Binder variants against an antirestriction protein

The target is an antirestriction protein from Gammaproteobacteria.

Target sequence: MTTVSHNSTTPSVSVTTASGNNQPQLVASLVPDEQRISFWPQHFGLIPQWVTLEPRIFGWMDRLCEDYCGGIWNLYTLNNGGAFMAPEPDDDDDETWVLFNAMNGNRAEMSPEAAGIAACLMTYSHHACRTECYAMTVHYYRLRDYALQHPECSAIMRIID

Starting minibinder sequence: MTLKEKLDKYIEKYEKSLKEAYKDQMEEEGYDPDEEIDEDEFYDFVVDFLEKGQVFEVYKFIR

Computed backbone of the complex, before any changes:
Amino acid sequence: MTTVSHNSTTPSVSVTTASGNNQPQLVASLVPDEQRISFWPQHFGLIPQWVTLEPRIFGWMDRLCEDYCGGIWNLYTLNNGGAFMAPEPDDDDDETWVLFNAMNGNRAEMSPEAAGIAACLMTYSHHACRTECYAMTVHYYRLRDYALQHPECSAIMRIID
Amino acid sequence: MTLKEKLDKYIEKYEKSLKEAYKDQMEEEGYDPDEEIDEDEFYDFVVDFLEKGQVFEVYKFIR
Repeated sequence: MTTVSHNSTTPSVSVTTASGNNQPQLVASLVPDEQRISFWPQHFGLIPQWVTLEPRIFGWMDRLCEDYCGGIWNLYTLNNGGAFMAPEPDDDDDETWVLFNAMNGNRAEMSPEAAGIAACLMTYSHHACRTECYAMTVHYYRLRDYALQHPECSAIMRIID
Repeated sequence: MTLKEKLDKYIEKYEKSLKEAYKDQMEEEGYDPDEEIDEDEFYDFVVDFLEKGQVFEVYKFIR
């Protein structure tokens, strides 16, 4: 919190810092309907077996969230070059889901969007290990950086730990 | 264009990644991944695998 540092300290303790550690605000942008079918090949096409990413993310959501029952997910790009998908928000902004990761025994409540981010992170890390592909690892860390700035960071990180 | 025609074009365009995924599944199931691919079994794999994603729903919607 330094460059245009007219914010003093206060609410955001974040914050930080002498000079400009340039931590840009990470922003997710919704992919328009007409670009949805090309999303995975456009952003992940150099990764072996990238076609399996979407179904595996849905599989992780089923494993993590007992009450998940499907639905259409939105696709997003990140201004750091990452990309992900998350459940389409509905009118109920208060909706939370309970996730449980049997591999680490952790449970967390979070919004559907955060749950989608967690499912993507699980998928990306496992796919990076399976393929040993650097581009998949880069996608994992780009999404992880976004999750670290997310208001529900603690819940997401607890599930993917 | 019909949903089948859209799907056939998708498979043709992304054949390399789809066949990579099919061979990986065959190897996990104990089959020889270097064996000649049975195209009917490959097509069935693709339909089943894409049904687990949202490709079919996207194609139905965007017409």

Every structure and every effect on binding described here is a computer prediction, not a measurement.

What does p.Ser17Met do in the binder's first helix, where serine rests against target Trp50 and Val51 and hydrogen-bonds to their backbone? The variant is far less likely to bind than the starting design, by the model, and has no reliable placement on the target. Methionine lacks the hydroxyl and is probably too long for a site so close to the target's main chain.

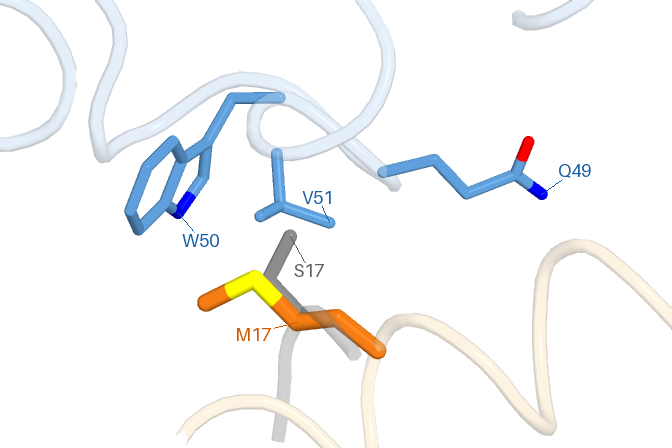
The replacement p.Ser17Met, with the old side chain in gray, the new one in orange and target Gln49, Trp50 and Val51 in blue. Here and below, any dashes link polar atoms that lie close in one sampled model; the text goes by what most predictions agree on, which may be fewer bonds.

Binder Tyr10, also in the first helix, lies against target Ile37, so what follows from p.Tyr10Phe? By the model, binding becomes much less likely, and no clear complex forms. Only a hydroxyl is removed, which suggests that this group matters, although the contact with Ile37 does not explain why.

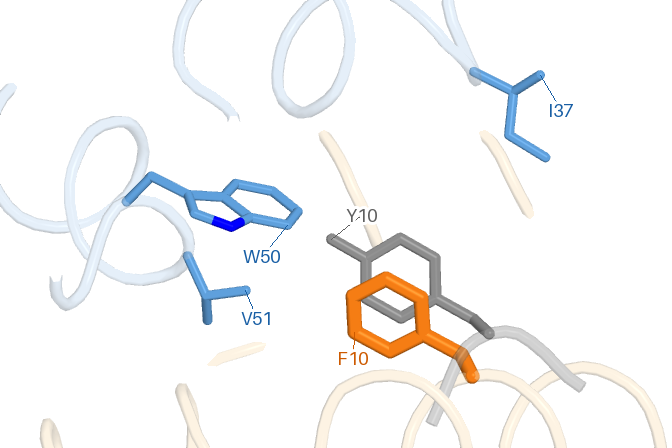
A close view of p.Tyr10Phe with target Ile37, Trp50 and Val51.

How does the pair p.Glu20Ala and p.Leu50Ile fare, given that binder Glu20 hydrogen-bonds to the backbone of target Gln49 and binder Leu50, in the second helix, grazes target Val51? The model finds it far less likely to bind and cannot position it with confidence. Alanine cannot make that side-chain bond, and branched isoleucine may suit a helix less well, but either replacement could be responsible.

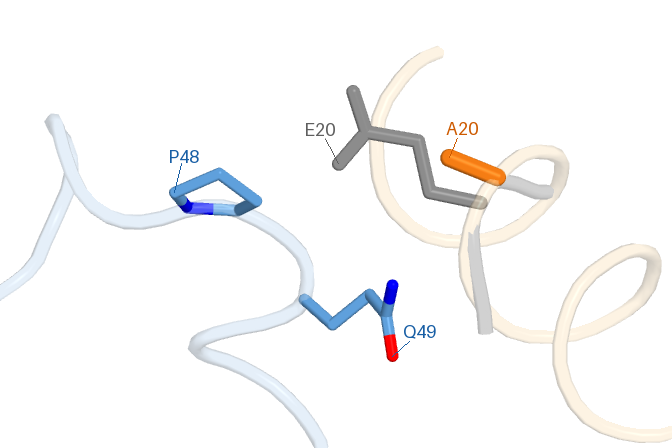
The replacement p.Glu20Ala, laid onto the earlier pose beside target Pro48 and Gln49.

What happens with p.Val55Pro, at a third-helix residue that only brushes target Ile37 and Glu54? This variant is much less likely to bind, by the model, and its docking is uncertain. Proline has no backbone amide hydrogen and restricts the chain's shape, so it may disturb the neighboring interface residue, binder Gln54.

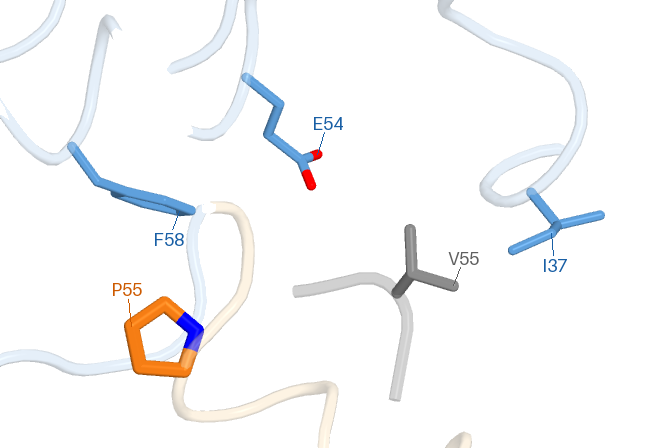
The replacement p.Val55Pro, overlaid on the earlier pose with target Ile37, Glu54 and Phe58.

What comes of combining p.Ser17Leu, at the serine bonded to target Trp50 and Val51, with p.Phe61Tyr, at a third-helix ring that skims target Asp33? The modelled likelihood of binding falls sharply, and no dependable arrangement emerges. Crowding at position 17 would agree with the methionine result, though the tyrosine's share is unknown.

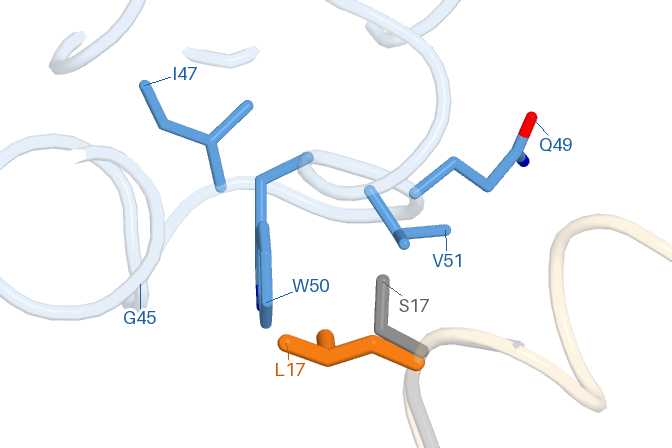
The replacement p.Ser17Leu, set on the earlier pose near target Gln49, Trp50 and Val51.

Binder Ala21 lightly touches target Gln49, Val51 and Thr52, while binder Glu57 leans on target Ile72. What is the effect of p.Ala21Val with p.Glu57Ser? The model rates the pair far less likely to bind, leaving the starting sequence as the best design so far. With no trustworthy complex to inspect, either a crowded valine or a serine too short to reach Ile72 is plausible.

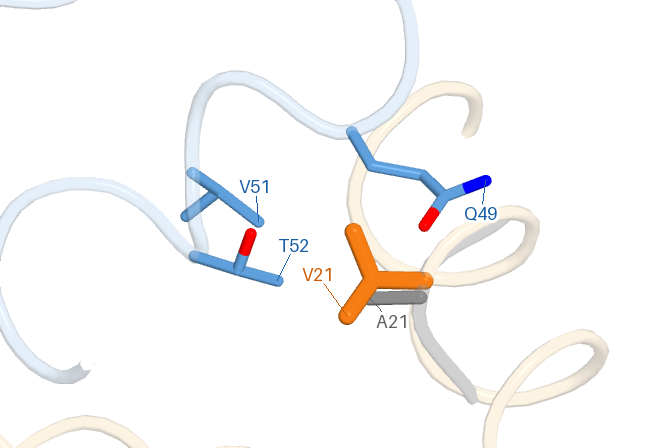
The replacement p.Ala21Val, superposed on the earlier pose with target Gln49, Val51 and Thr52.

How does p.Phe49Leu change a design whose second helix sets that phenylalanine against target Val51, Thr52 and Pro55? It is far more likely to bind, by the model, and becomes the best design so far. Leucine touches the same three residues, and binder Glu28 gains a salt bridge to target Arg130. A smaller hydrophobic side chain may fit this helical surface better than a flat ring and let the binder settle.

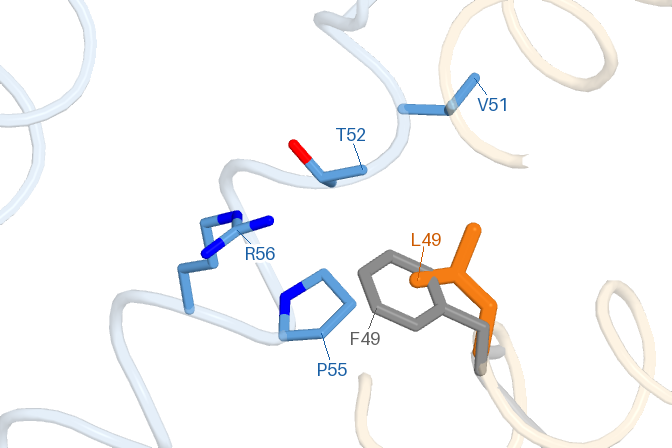
A close view of p.Phe49Leu with target Val51, Thr52, Pro55 and Arg56.

With Leu49 carried forward, what do p.Ser17Phe and p.Ile62Phe do? The serine still bonds to target Trp50 and Val51, whereas Ile62, in the binder's tail, has no lasting target partner. Binding is much less likely in the model, which gives no credible placement. The ring at position 17 probably lacks room, but this step does not separate the replacements.

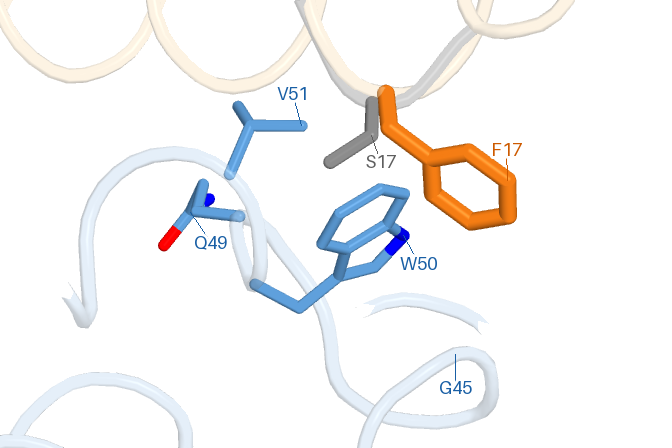
The replacement p.Ser17Phe among target Gly45, Gln49, Trp50 and Val51.

In the third helix, binder Gln54 hydrogen-bonds to target Glu54 and the backbone of Trp73, and nestles against both and Phe58. Binder Tyr59 meets target Ile37. How do p.Gln54His and p.Tyr59Leu fare together? By the model, the variant is less likely to bind, and it is set aside. Leucine still meets Ile37, but histidine keeps only the Phe58 contact, which points to the loss of glutamine's hydrogen bonds as the likelier cause.

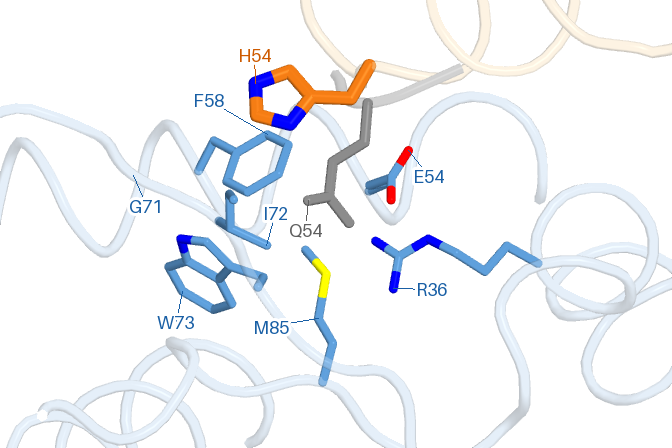
The replacement p.Gln54His with target residues including Glu54, Phe58 and Trp73.

What does p.Tyr10Met do, now that the tyrosine only grazes target Trp50 and Val51 in the best design so far? The model makes binding far less likely and finds no convincing complex. Such light contacts do not explain the drop. Since phenylalanine also fares badly, tyrosine may help hold the binder's own shape.

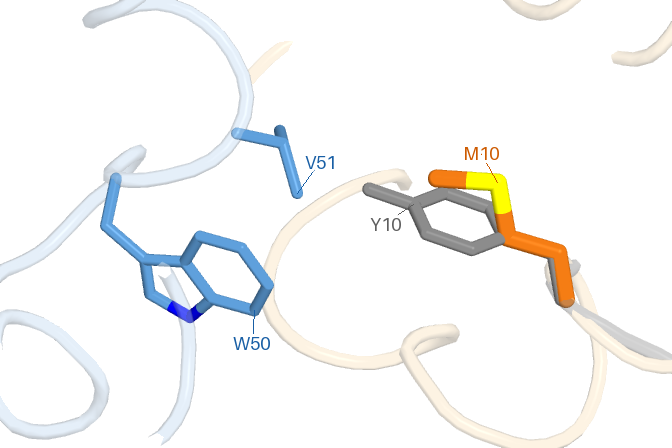
The replacement p.Tyr10Met beside target Trp50 and Val51.

What results from p.Ser17Glu with p.Glu28Lys, which change the serine bonded to target Trp50 and Val51 and the glutamate paired with target Arg130? The design is much less likely to bind, by the model, and its position is unresolved. Glutamate may bring bulk and charge too near the target's backbone, and lysine could repel Arg130. Either might be enough.

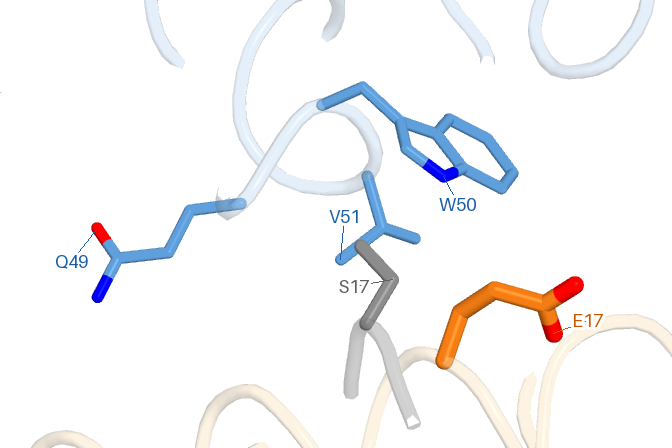
A close view of p.Ser17Glu with target Gln49, Trp50 and Val51.

Binder Phe45, in the second helix, has no persistent target contact, and binder Tyr59 lies on target Ile37. What follows from p.Phe45Trp with p.Tyr59Leu? The model judges this design more likely to bind, and both replacements are kept. Trp45 still has no steady partner, and Leu59 stays on Ile37. Binder Asp24 gains a hydrogen bond to target Gln49, while binder Ser17 trades its two bonds to the target's backbone and its Val51 contact for a hydrogen bond to Trp50. A subtle repositioning may underlie the gain, which cannot be assigned to either replacement alone.

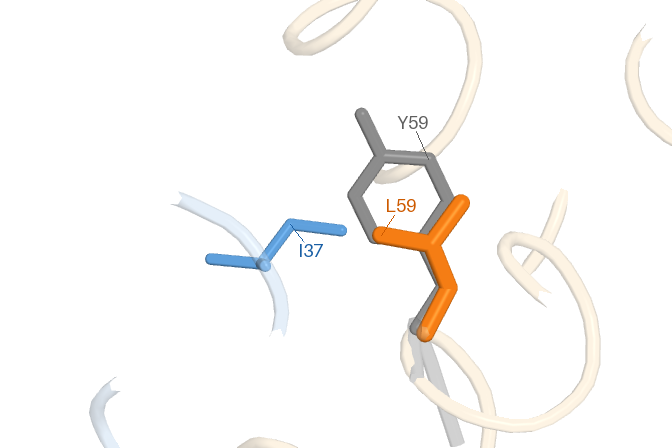
The replacement p.Tyr59Leu beside target Ile37.

How do p.Asp24Asn and p.Val58Gly fare, when the first-helix aspartate bonds to target Gln49 and the third-helix valine sits against target Arg36 and Ile37? Binding becomes far less likely, by the model. Asn24 touches Gln49 without the hydrogen bond, and Gly58 has no stable contact. The third helix picks up other contacts, but binder Glu57 leaves target Ile72 and binder Leu59 leaves target Ile37. Glycine probably removes useful packing and loosens the helix, though the asparagine may contribute.

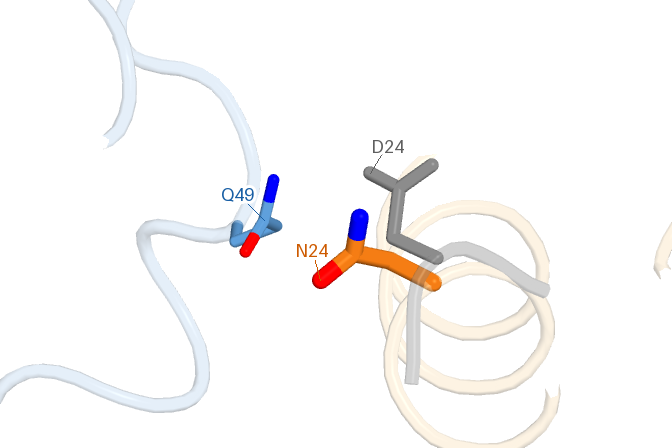
The replacement p.Asp24Asn beside target Gln49.

What is the effect of p.Gly53Phe, in the loop before the third helix, where glycine lightly meets target Glu54, Pro55 and Phe58? The model finds the variant much less likely to bind. The ring lies against target Trp40, Trp50 and Glu54, and the binder shifts, separating its Tyr14, Leu18 and Ala21 from target Trp50, Val51 and Gln49, respectively. Contacts gained elsewhere apparently do not make up for this, and the original arrangement seems to have no room for a ring.

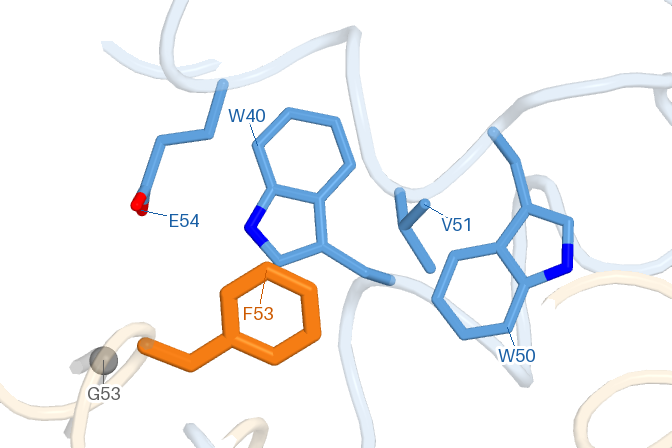
The replacement p.Gly53Phe, with the old binder laid onto the new pose near target Trp40, Trp50, Val51 and Glu54.

What happens when p.Ser17Gln, at the serine bonded to target Trp50, accompanies p.Gln54Phe, at the glutamine lodged among target Glu54, Phe58 and Trp73? By the model, this pair is far less likely to bind and has no well-defined docking. Glutamine may be too long for position 17 despite being polar, and phenylalanine's side chain cannot hydrogen-bond to the Trp73 backbone, so both are suspects.

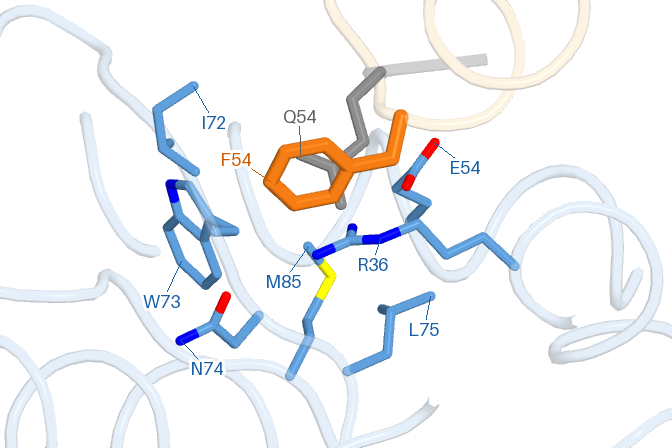
The replacement p.Gln54Phe with target residues including Glu54, Trp73, Leu75 and Met85.

What if p.Gln54Phe, at that same site beside target Trp73, comes instead with p.Phe56Arg, at a third-helix residue with no regular target contact? The modelled chance of binding is again much lower, with no reliable complex. The shared replacement casts suspicion on Phe54, but arginine could also upset the binder's own packing.

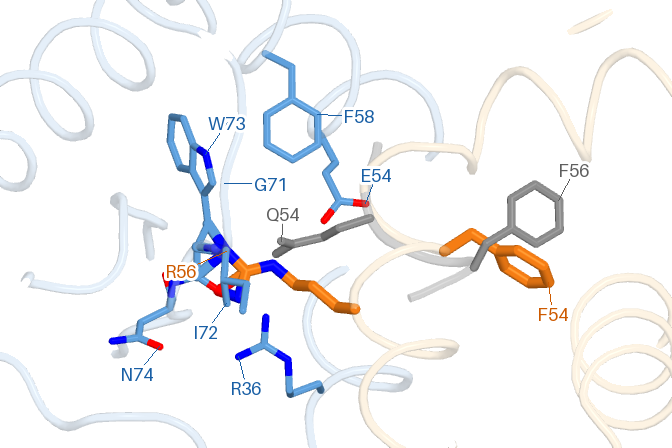
The replacements p.Gln54Phe and p.Phe56Arg with target residues including Glu54, Phe58 and Trp73.

In the third helix, binder Leu59 touches target Ile37, while binder Phe61 now has no consistent partner. What does exchanging them, as p.Leu59Phe and p.Phe61Leu, do? The result is more likely to bind, by the model, and becomes the best design so far. Phe59 keeps the Ile37 contact, and Leu61 brushes target Asp33, Arg36 and Ile72. The ring may cover Ile37 better, or leucine may fit the interface edge better, but their effects are not separated.

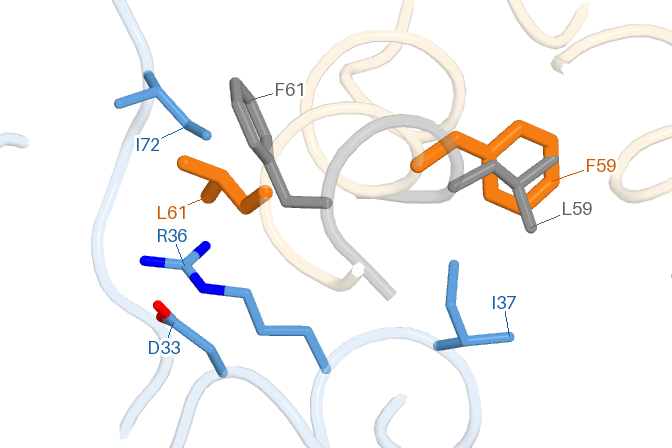
The replacements p.Leu59Phe and p.Phe61Leu with target Asp33, Arg36, Ile37 and Ile72.

How does the design respond to p.Asp24Phe and p.Gln54Leu, at residues that hydrogen-bond to target Gln49 and to target Glu54 and Trp73, respectively? It is far less likely to bind, according to the model. Phe24 touches Gln49 without bonding to it. Leu54 keeps its backbone bond to Glu54 and its packing against Glu54 and Phe58, but loses Trp73 entirely. Packing alone seems a poor substitute for a side-chain hydrogen bond at one or both sites.

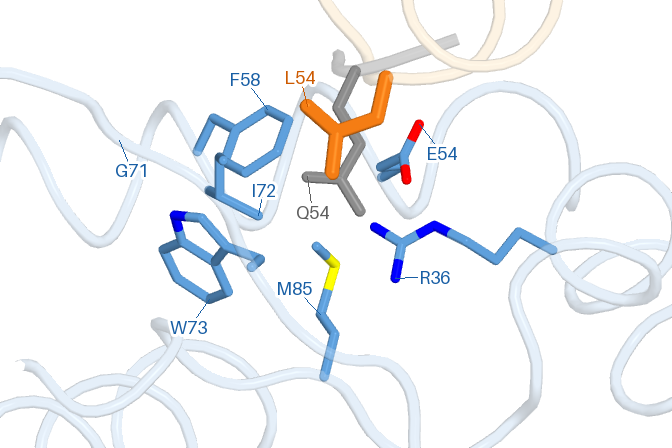
The replacement p.Gln54Leu with target residues including Glu54, Phe58 and Trp73.

The best design overall carries p.Phe45Trp, p.Phe49Leu, p.Tyr59Phe and p.Phe61Leu relative to the start. By the model, it is far more likely to bind than the starting design, and its interface is predicted with confidence.

Its sequence: MTLKEKLDKYIEKYEKSLKEAYKDQMEEEGYDPDEEIDEDEFYDWVVDLLEKGQVFEVFKLIR

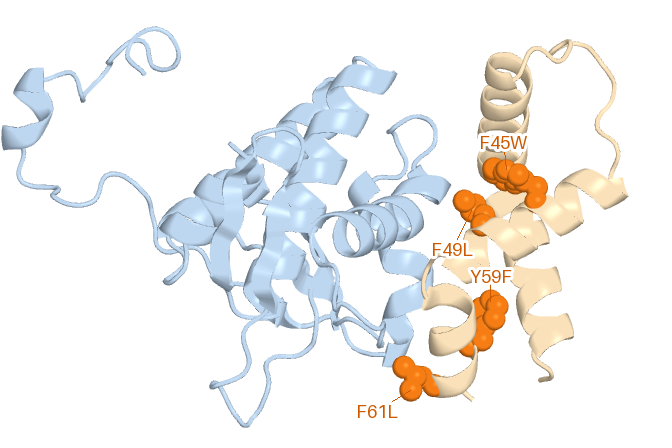
The whole final complex, with the target in pale blue, the binder in pale orange and side chains that differ from the start as orange spheres.

The predictions favor a first helix that lays Tyr14 against target Pro41 and Trp50, Leu18 against Val51, and Ala21 and a hydrogen-bonding Asp24 against Gln49. They favor tyrosine at binder position 10, near target Ile37, over phenylalanine or methionine. Position 17, beside target Trp50, appears to need a small polar side chain: every variant with something larger than serine fares much worse, although only methionine is tested alone.

Further along the binder, they favor leucine over phenylalanine at position 49, against target Val51, Thr52 and Pro55, the only gain traced to a single replacement. Glutamine appears best at position 54, where it reaches the backbone of target Trp73, though it is never replaced alone. Binder Val58 and Phe59 give hydrophobic cover to target Ile37, and binder Glu57 rests on target Ile72. The predictions argue against bulk at positions 17 and 53 and proline at 55 and, less certainly, against glycine at 58 or giving up the side-chain hydrogen bonds at 24 and 54.